# PaaI family thioesterase: reading a binder mutant by mutant

The target is a PaaI family thioesterase from *Colibacter massiliensis*; the sequence shown may be one domain of it.

Target sequence: MVEEICGAEADLQQSPLDRYIGFAVHEADEKKVRLRFFNESHGWDNPNGTTCGGIFYTMAASAMKKACLMKGKRVHLSDMAVNHLRPGFADMCITVEAEVIHDGRTTMLALCDFYDDKGKYLAHGKGTFLVKPTGEGEAD

Starting minibinder, the first parent sequence: SIVKTVAEKANADPDLFTAVIAFISDNVGKLVGKILDPEDHDDNIDSLHDLLHAKTGQKIVDAYEEYAALSPVIERVMTGNFQDFYDRYINN

Here is the predicted structure of the unmutated complex.
């Protein structure tokens, strides 16, 4: 359902880019973050008719950054990689699941995985994040 | 095997376990790039998923053995990569 993809409870932490592309937070807690994306009207296809790889990069960064936030950390992306394993198509819901695997004081490491709505594994991502300095008087 | 040695040490050290998972994650592109049999591609992708989601050292071994059974070429590459990881992160 399009409504589930864009549900109001799932909109916390949306950047302007997330809103423009249409990423919806489906689930977020300290263990994982799930975002959903629907390539509406083939608007995000590459020339070969599959979902553009850049969407996966943008979605990975958004999901992993939100996973860091769910651990109480605001972060800057330092580096990231996405490995594309199977193509993503329009007319399917693509889900990313992100999890922090290292919750450090200055550095966060997160992984993410992409699935289609049939449960096929589409891509794997990894990102390293730098924890932003807290404001004056705040403790880590 | 070197995989078993690394996995056993990772069971006792959560920071090392995290480093091992990150190492496997860094090698996903090499693993996919070494798959030469298109008939096995889907099975290898699903087995790679199991390896990346292992939560204990025993699960790493189990998933690796299942993955390695699908591709002897990948087995040789990953054994070498685990040896290199051991030499850099554990032995040095």

No laboratory affinity measurements support what follows: the structures and the binding outcomes alike are computed predictions.

## 1. Threonine 79 to lysine

What happens when a small polar residue on the binder's helix 5 becomes a long, positively charged one, through the substitution threonine 79 to lysine?

Very little: the mutant is predicted to bind about as well as the parent sequence, which therefore stays as it is. Each new mutant starts from the parent sequence, and only a predicted improvement replaces it. Neither Thr79 nor Lys79 has a lasting contact with the target in the models, so the added charge probably has nothing there to act on.

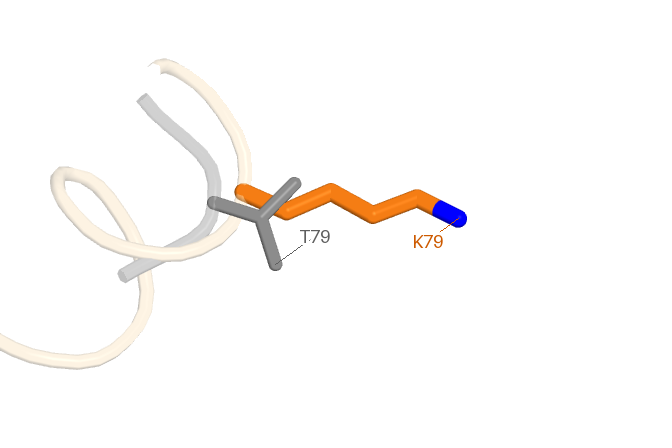
Close-up of threonine 79 to lysine, with the old side chain in gray and the new one in orange; target residues would be blue, but none is close enough to be drawn. These views use one predicted model apiece and draw its polar contacts as dashes; the text goes by what most predictions agree on, which may be fewer bonds.

## 2. Four substitutions, from helix 2 to helix 3

Can changes mostly away from the target matter? This mutant combines valine 20 to leucine on helix 2, isoleucine 35 to methionine and leucine 36 to glutamate in the following loop, and histidine 41 to arginine on helix 3.

It is predicted to bind better, and all four substitutions pass into the parent sequence. Positions 20, 35 and 36 have no lasting target contact before or after. His41 only grazes target Leu85, whereas the Arg41 side chain hydrogen-bonds to that residue's backbone. Binder Leu48 also gains contact with Leu85. The new hydrogen bond may help, but the four changes came together, so none can take the credit.

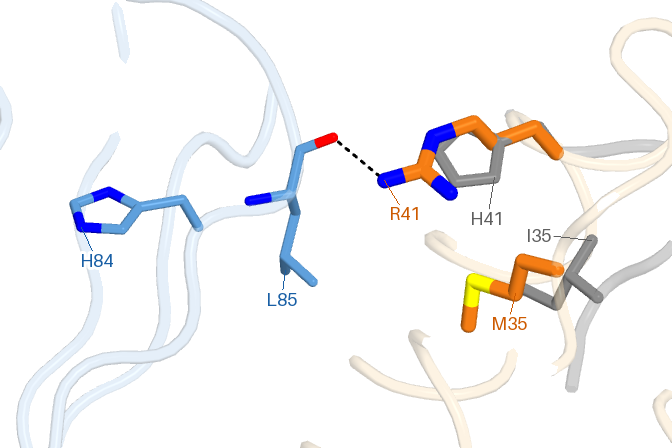
Close-up of histidine 41 to arginine and isoleucine 35 to methionine, with target His84 and Leu85.

## 3. Leucine 52 to tyrosine

Would an aromatic ring with a hydroxyl group serve better than a plain greasy side chain on helix 3, as in leucine 52 to tyrosine?

The mutant is predicted to bind far worse, so the parent sequence is kept. Leu52 rests against target His124. Tyr52 keeps that contact and adds one with target Tyr121, while binder Val28 loses its contact with target Asn83. More contact at one position is evidently not enough; the bulkier side chain may disturb its neighbors.

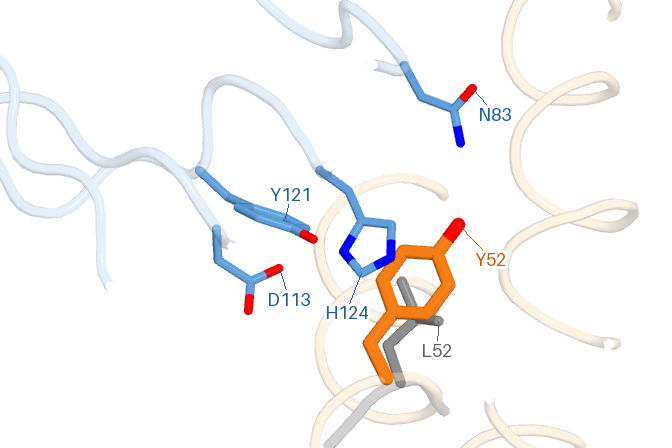
Close-up of leucine 52 to tyrosine, with target Asn83, Asp113, Tyr121 and His124.

## 4. Histidine 49 to leucine

Does helix 3 need a polar ring at position 49, or will a greasy side chain do? The substitution is histidine 49 to leucine.

This mutant is predicted to weaken binding, and it is not carried forward. His49 touches target Tyr115 and Tyr121 and hydrogen-bonds to Tyr115. Leu49 still touches both tyrosines but cannot form that side-chain hydrogen bond, which is a likely part of the cost. New contacts from Val28, Gly29 and Val32 do not make up for it, and Leu48 loses its hold on target Leu85.

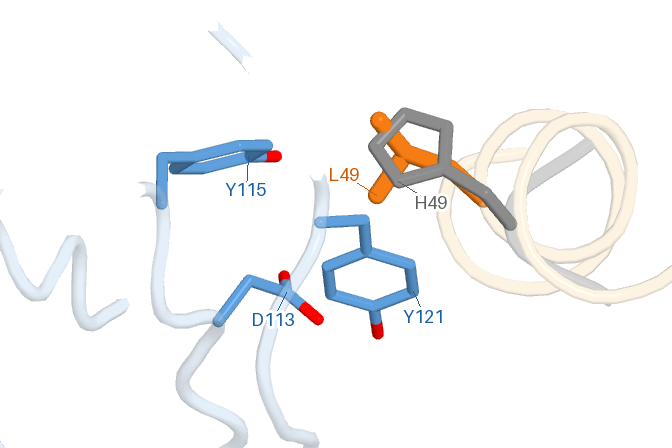
Close-up of histidine 49 to leucine, with target Asp113, Tyr115 and Tyr121.

## 5. Alanine 22 to methionine

Is there something to gain by lengthening a very small side chain on helix 2, with alanine 22 to methionine?

Not according to the prediction, which ranks the mutant worse and leaves the parent sequence in place. Ala22 only brushes target Ile101, Leu109 and Lys126. Met22 settles firmly against Ile101, yet binder Asp26 no longer lies against Lys126. The larger side chain may crowd this part of the interface, though contacts gained by Val32 and Asp42 show that the losses are not uniform.

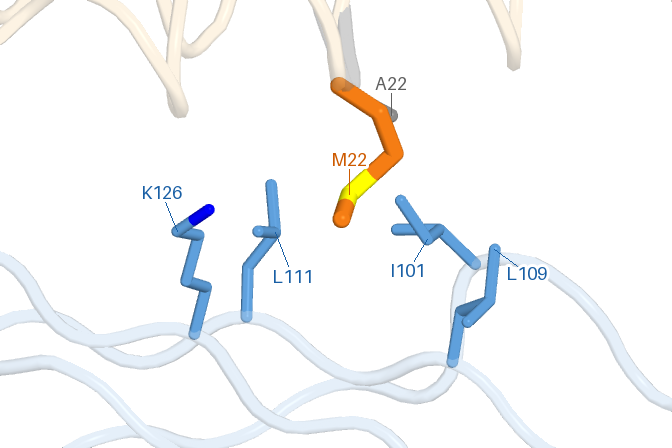
Close-up of alanine 22 to methionine, with target Ile101, Leu109, Leu111 and Lys126.

## 6. Leucine 52 to glutamate

Position 52 on helix 3 returns, this time with a negative charge: what does leucine 52 to glutamate do?

Binding is predicted to be far weaker, and the parent sequence remains. Leu52 offers target His124 a nonpolar surface, which Glu52 replaces with a charged group. That loss of greasy character is a reasonable suspect, but the model of this mutant is too uncertain for its new contacts to be read.

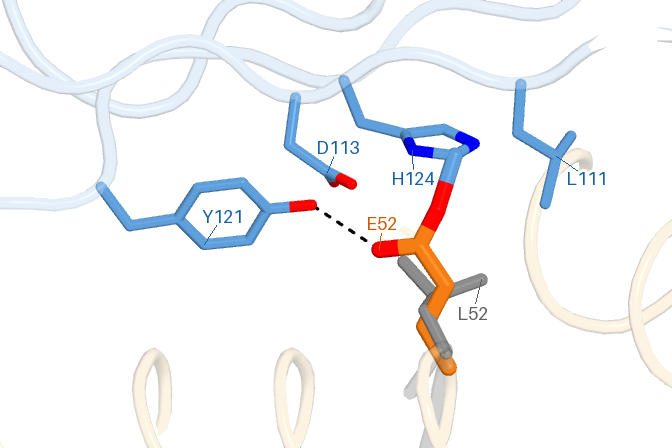
Close-up of leucine 52 to glutamate, with target Leu111, Asp113, Tyr121 and His124.

## 7. Leucine 52 to phenylalanine

If the ring stays but the hydroxyl goes, does position 52 accept it? The substitution is leucine 52 to phenylalanine.

The mutant still ranks worse in the predictions, though the drop is not as large as with tyrosine or glutamate, and the parent sequence holds. Phe52 touches target His124, as Leu52 does, and adds Tyr121. Elsewhere, Arg41 loses its hydrogen bond to the backbone of target Leu85, and Leu48 loses contact with the same residue. As with tyrosine, a larger side chain may gain locally while upsetting its surroundings.

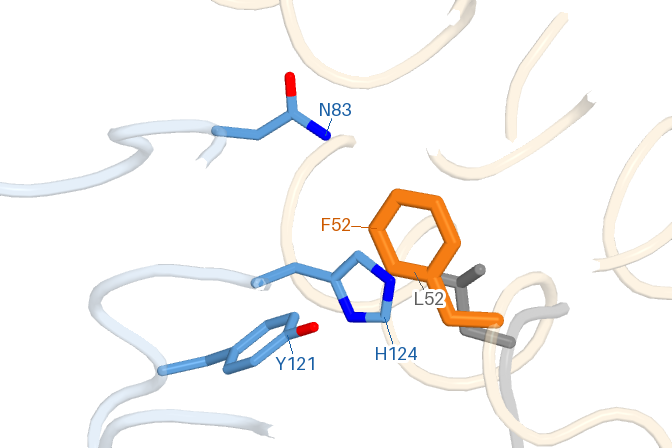
Close-up of leucine 52 to phenylalanine, with target Asn83, Tyr121 and His124.

## 8. Four substitutions across helices 2 and 3

What if four contact positions change at once: alanine 22 to phenylalanine and serine 25 to leucine on helix 2, with aspartate 46 to glutamine and leucine 52 to threonine on helix 3?

This mutant is predicted to bind far worse and is set aside. In the parent sequence, Ser25 hydrogen-bonds to target His124, and Asp46 forms a salt bridge with target Arg86. Leucine cannot replace the first through its side chain, nor can neutral glutamine replace the second. Those losses may contribute, but the model gives no dependable contacts, and the four effects cannot be separated.

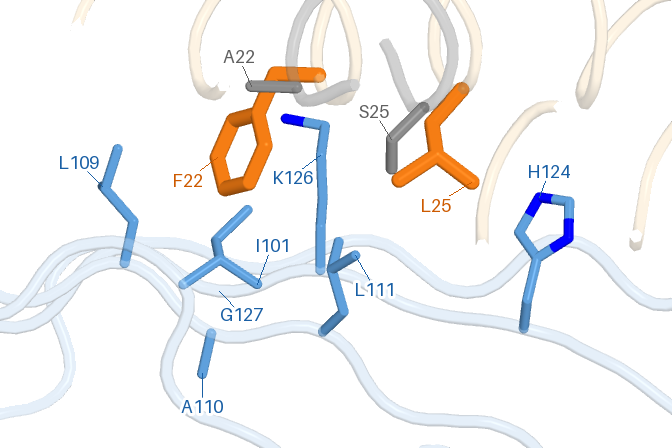
Close-up of alanine 22 to phenylalanine and serine 25 to leucine, with target Ile101, Leu109, Ala110, Leu111, His124, Lys126 and Gly127.

## 9. Four substitutions, mostly outside the contacts

How does the binder respond to threonine 18 to alanine and glycine 33 to alanine on helix 2, methionine 35 to isoleucine in the loop, and asparagine 81 to isoleucine on helix 5?

Predicted binding falls far below that of the parent sequence, which stays. Position 18 touches target Ile101 with either side chain, and the other three positions have no lasting target contact. Ile21 even gains contact with Ile101, while Asp26 loses its packing against target Lys126. These modest shifts do not explain so large a drop, and no single substitution can be blamed.

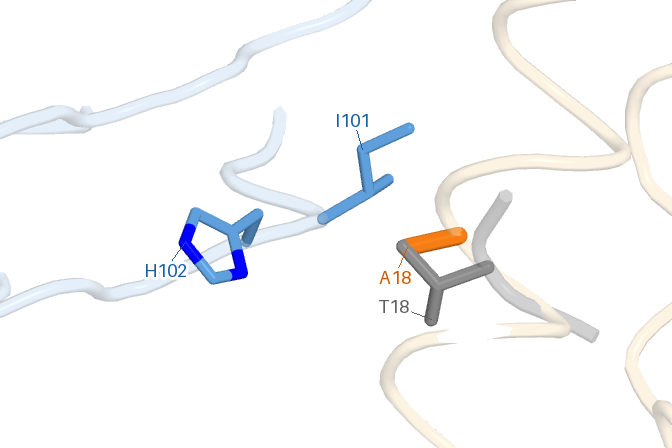
Close-up of threonine 18 to alanine, with target Ile101 and His102.

## 10. Serine 25 to alanine

How much can one hydroxyl group on helix 2 matter? Serine 25 to alanine removes it and changes little else.

A great deal, it seems: the mutant is predicted to bind far worse, so serine remains in the parent sequence. Ser25 both touches and hydrogen-bonds to target His124. Ala25 cannot make that side-chain bond and only skims Asn83, His124 and Lys126 of the target. Binder His53 also loses packing against target Asp113. The missing hydrogen bond is the likeliest reason.

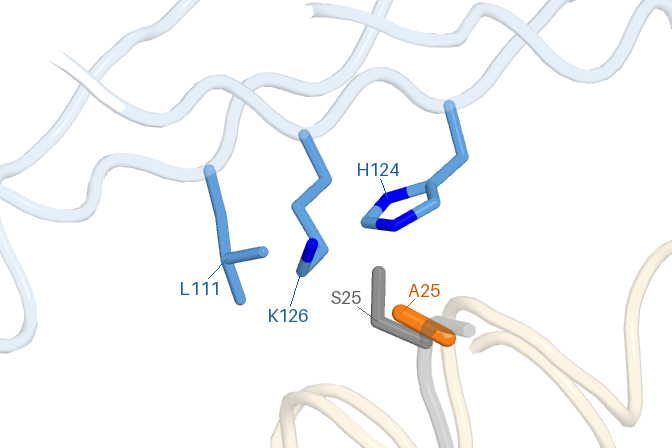
Close-up of serine 25 to alanine, with target Leu111, His124 and Lys126.

## 11. Four substitutions along helix 3

Can helix 3 take arginine 41 to glutamate, isoleucine 45 to methionine, aspartate 46 to glutamate and leucine 52 to phenylalanine together?

The prediction is far weaker binding, and the parent sequence is unchanged. Arg41 normally bonds to the backbone of target Leu85, Ile45 rests against Leu85, Arg86 and Tyr121, and Asp46 pairs with Arg86. Position 46 keeps its negative charge here, whereas position 41 reverses its own, which may hurt. The mutant's contacts are too uncertain to settle the matter.

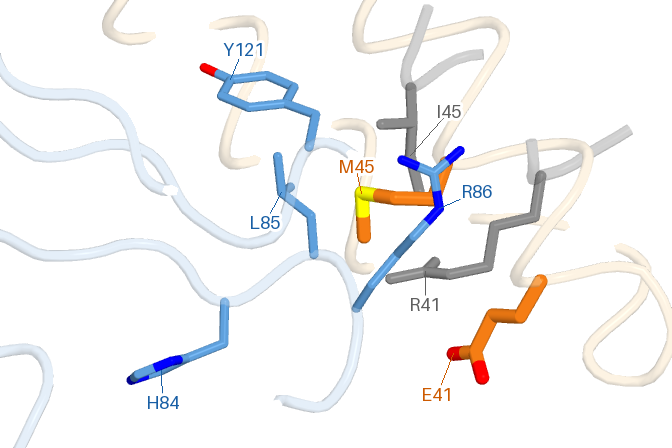
Close-up of isoleucine 45 to methionine and arginine 41 to glutamate, with the mutant laid onto the earlier design's pose and target His84, Leu85, Arg86 and Tyr121 shown.

## 12. Four substitutions, including a proline

What follows from aspartate 26 to proline and glycine 29 to aspartate on helix 2, joined by arginine 41 to tryptophan and leucine 48 to phenylalanine on helix 3?

The mutant is predicted to bind far worse, and none of it is kept. Asp26 forms a salt bridge with target Lys126, which proline cannot do. Proline also tends to break helices, so it is a natural suspect. Still, the substitutions came together, and the model is too unsure to show what replaces the old contacts.

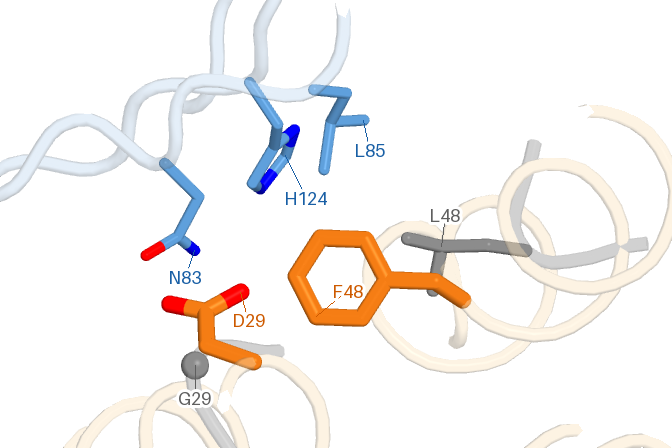
Close-up of leucine 48 to phenylalanine and glycine 29 to aspartate, with target Asn83, Leu85 and His124.

## 13. Four substitutions at the start of helix 3

Do modest polar and greasy replacements work better here: arginine 41 to asparagine, aspartate 42 to tyrosine, leucine 48 to isoleucine and histidine 49 to asparagine?

No, predicted binding is again far weaker, and the parent sequence stands. Asn41 and Ile48 lose the contacts with target Leu85. Tyr42 lies against target Arg86 but, being uncharged, gives up the salt bridge made by Asp42. Asn49 keeps the hydrogen bond to target Tyr115 and the contact with Tyr121, but no longer packs against Tyr115. The lost charge pairing may matter, though it cannot be isolated.

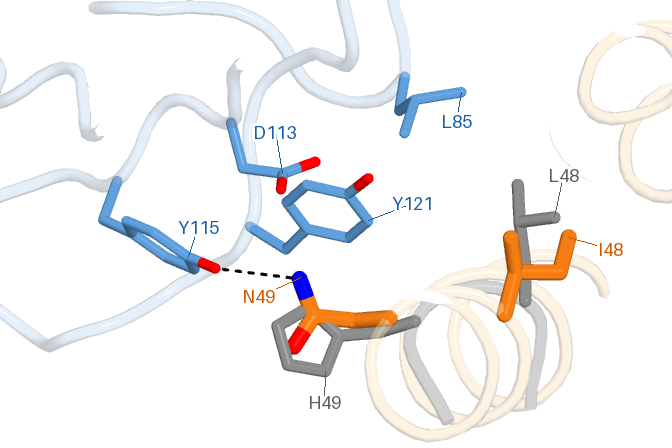
Close-up of histidine 49 to asparagine and leucine 48 to isoleucine, with target Leu85, Asp113, Tyr115 and Tyr121.

## 14. Histidine 49 to threonine

Leucine at position 49 kept the packing and lost the hydrogen bond. What about the reverse, with histidine 49 to threonine?

This mutant is predicted to bind far worse, and histidine stays. Thr49 hydrogen-bonds to target Tyr115 and touches Tyr121, but its packing against Tyr115 is gone. A small side chain probably cannot cover the tyrosines as a histidine ring does. New contacts from Val32 and Asp42 do not rescue the prediction.

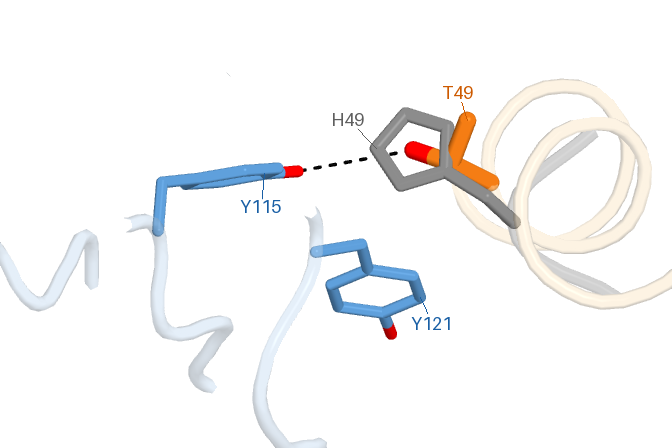
Close-up of histidine 49 to threonine, with target Tyr115 and Tyr121.

## 15. Serine 47 to leucine

What can a substitution on helix 3 do at a position that does not reach the target, as with serine 47 to leucine?

It is predicted to strengthen binding by a large margin, and Leu47 joins the parent sequence. Neither side chain has a lasting target contact. Elsewhere, the backbone of Asp42 gains a hydrogen bond to target Arg86, while Leu48 loses contact with Leu85 and His53 loses packing against Asp113. This mixed picture does not explain the size of the gain.

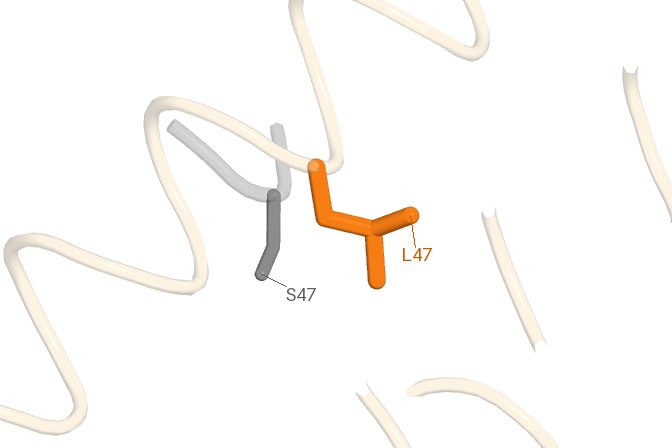
Close-up of serine 47 to leucine, with no target residue close enough to be drawn.

## 16. Four substitutions at polar and greasy contacts

How does the new parent sequence cope with serine 25 to aspartate on helix 2, plus arginine 41 to glutamate, leucine 52 to isoleucine and histidine 53 to phenylalanine on helix 3?

Poorly: the mutant ranks far worse in the predictions and is dropped. Ser25 and His53 hydrogen-bond to target His124 and Asp113, and Arg41 to the backbone of Leu85. Phenylalanine has no polar side-chain group to replace histidine's bond, which may be one cost among several. The mutant's own contacts cannot be read with confidence.

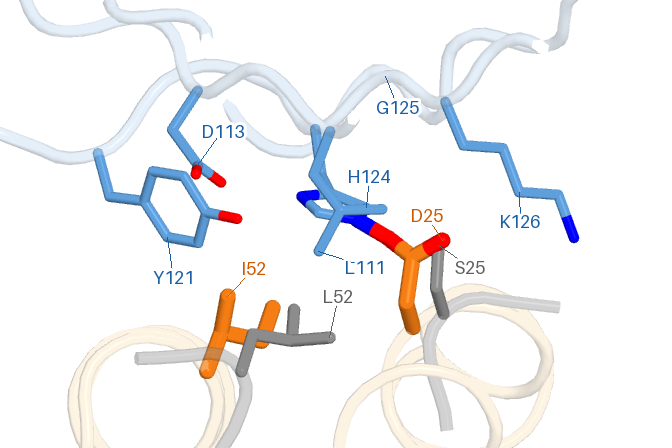
Close-up of serine 25 to aspartate and leucine 52 to isoleucine, with target Leu111, Asp113, Tyr121, His124, Gly125 and Lys126.

## 17. Four substitutions around a target arginine

What if alanine 22 to isoleucine on helix 2 is combined with isoleucine 45 to lysine, aspartate 46 to histidine and leucine 52 to glycine on helix 3?

Binding is predicted to be far weaker, leaving the parent sequence untouched. Ile45 and Asp46 both meet target Arg86, one by packing and the other through a salt bridge. Lys45 brings a positive charge towards that positive arginine just as the negative charge at 46 disappears, so repulsion may play a part. The uncertain model cannot confirm it.

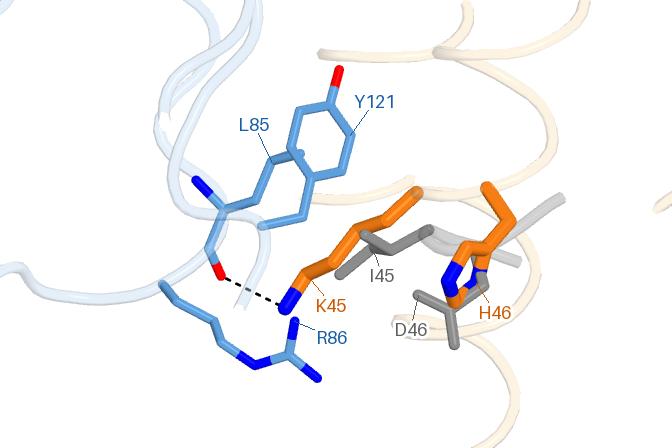
Close-up of isoleucine 45 to lysine and aspartate 46 to histidine, with target Leu85, Arg86 and Tyr121.

## 18. Four substitutions on helices 1 and 3

Does a gentler set fare differently: lysine 4 to glutamate and alanine 10 to valine on helix 1, with arginine 41 to lysine and asparagine 44 to methionine on helix 3?

The mutant is predicted to bind worse, and the parent sequence stays. Positions 4, 10 and 44 have no lasting target contact with either side chain. Lys41 keeps the positive charge but only grazes target Leu85, without arginine's hydrogen bond to its backbone. Asp42 also loses its backbone hydrogen bond to Arg86. These losses fit the result, but the changes came together.

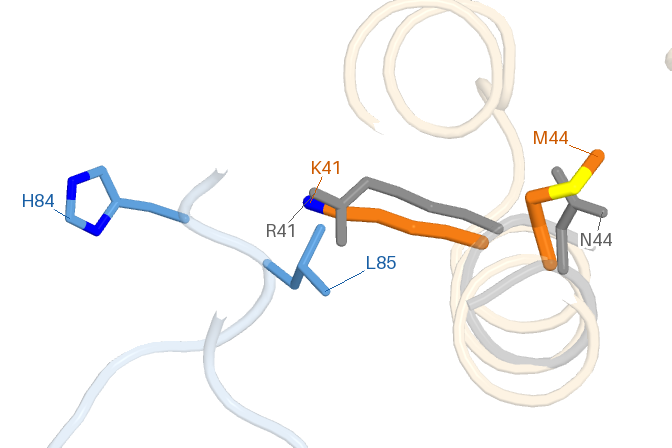
Close-up of arginine 41 to lysine and asparagine 44 to methionine, with target His84 and Leu85.

## The best predicted design

The last parent sequence is the best overall, and it is predicted to bind far better than the starting minibinder. It carries leucine 20, methionine 35, glutamate 36, arginine 41 and leucine 47.

Final binder sequence: SIVKTVAEKANADPDLFTALIAFISDNVGKLVGKMEDPEDRDDNIDLLHDLLHAKTGQKIVDAYEEYAALSPVIERVMTGNFQDFYDRYINN

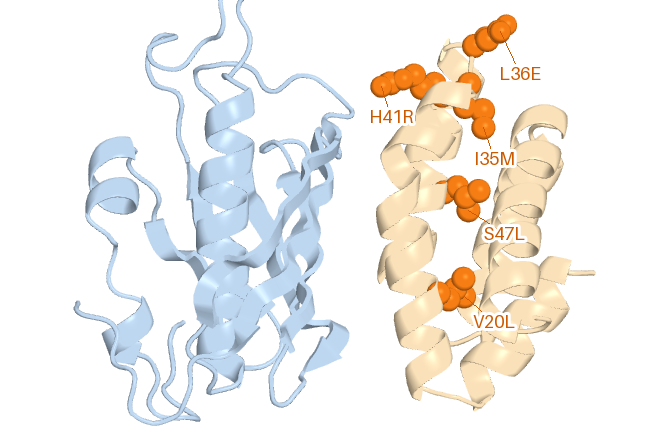
The whole final complex, with the target in pale blue, the binder in pale orange and the side chains that differ from the start as orange spheres.

## What this target wants from a binder

The predictions favor a binder whose helices 2 and 3 carry the interface. The clearest lessons come from single substitutions. Position 25 wants serine, small and able to hydrogen-bond to target His124. Position 49 wants histidine, which both packs against target Tyr115 and Tyr121 and hydrogen-bonds to Tyr115; leucine and threonine each keep only part of that. Position 52 wants leucine against His124, since tyrosine, phenylalanine and glutamate all rank worse. Position 22 is best left as alanine, at least in preference to methionine.

Other lessons are less certain because substitutions came together. Acidic residues at 42 and 46 suit target Arg86, and one at 26 suits Lys126. Arginine at 41 suits the backbone of Leu85, and a greasy isoleucine at 45 suits the surface formed by Leu85, Arg86 and Tyr121. Histidine at 53 offers a hydrogen bond to Asp113.

The predictions advise against adding bulk merely to gain contacts, trading away side chains that hydrogen-bond, or placing positive charge near Arg86. They also favor looking beyond the interface: leucine at 47 brings a large predicted gain without touching the target, for reasons the contacts leave open.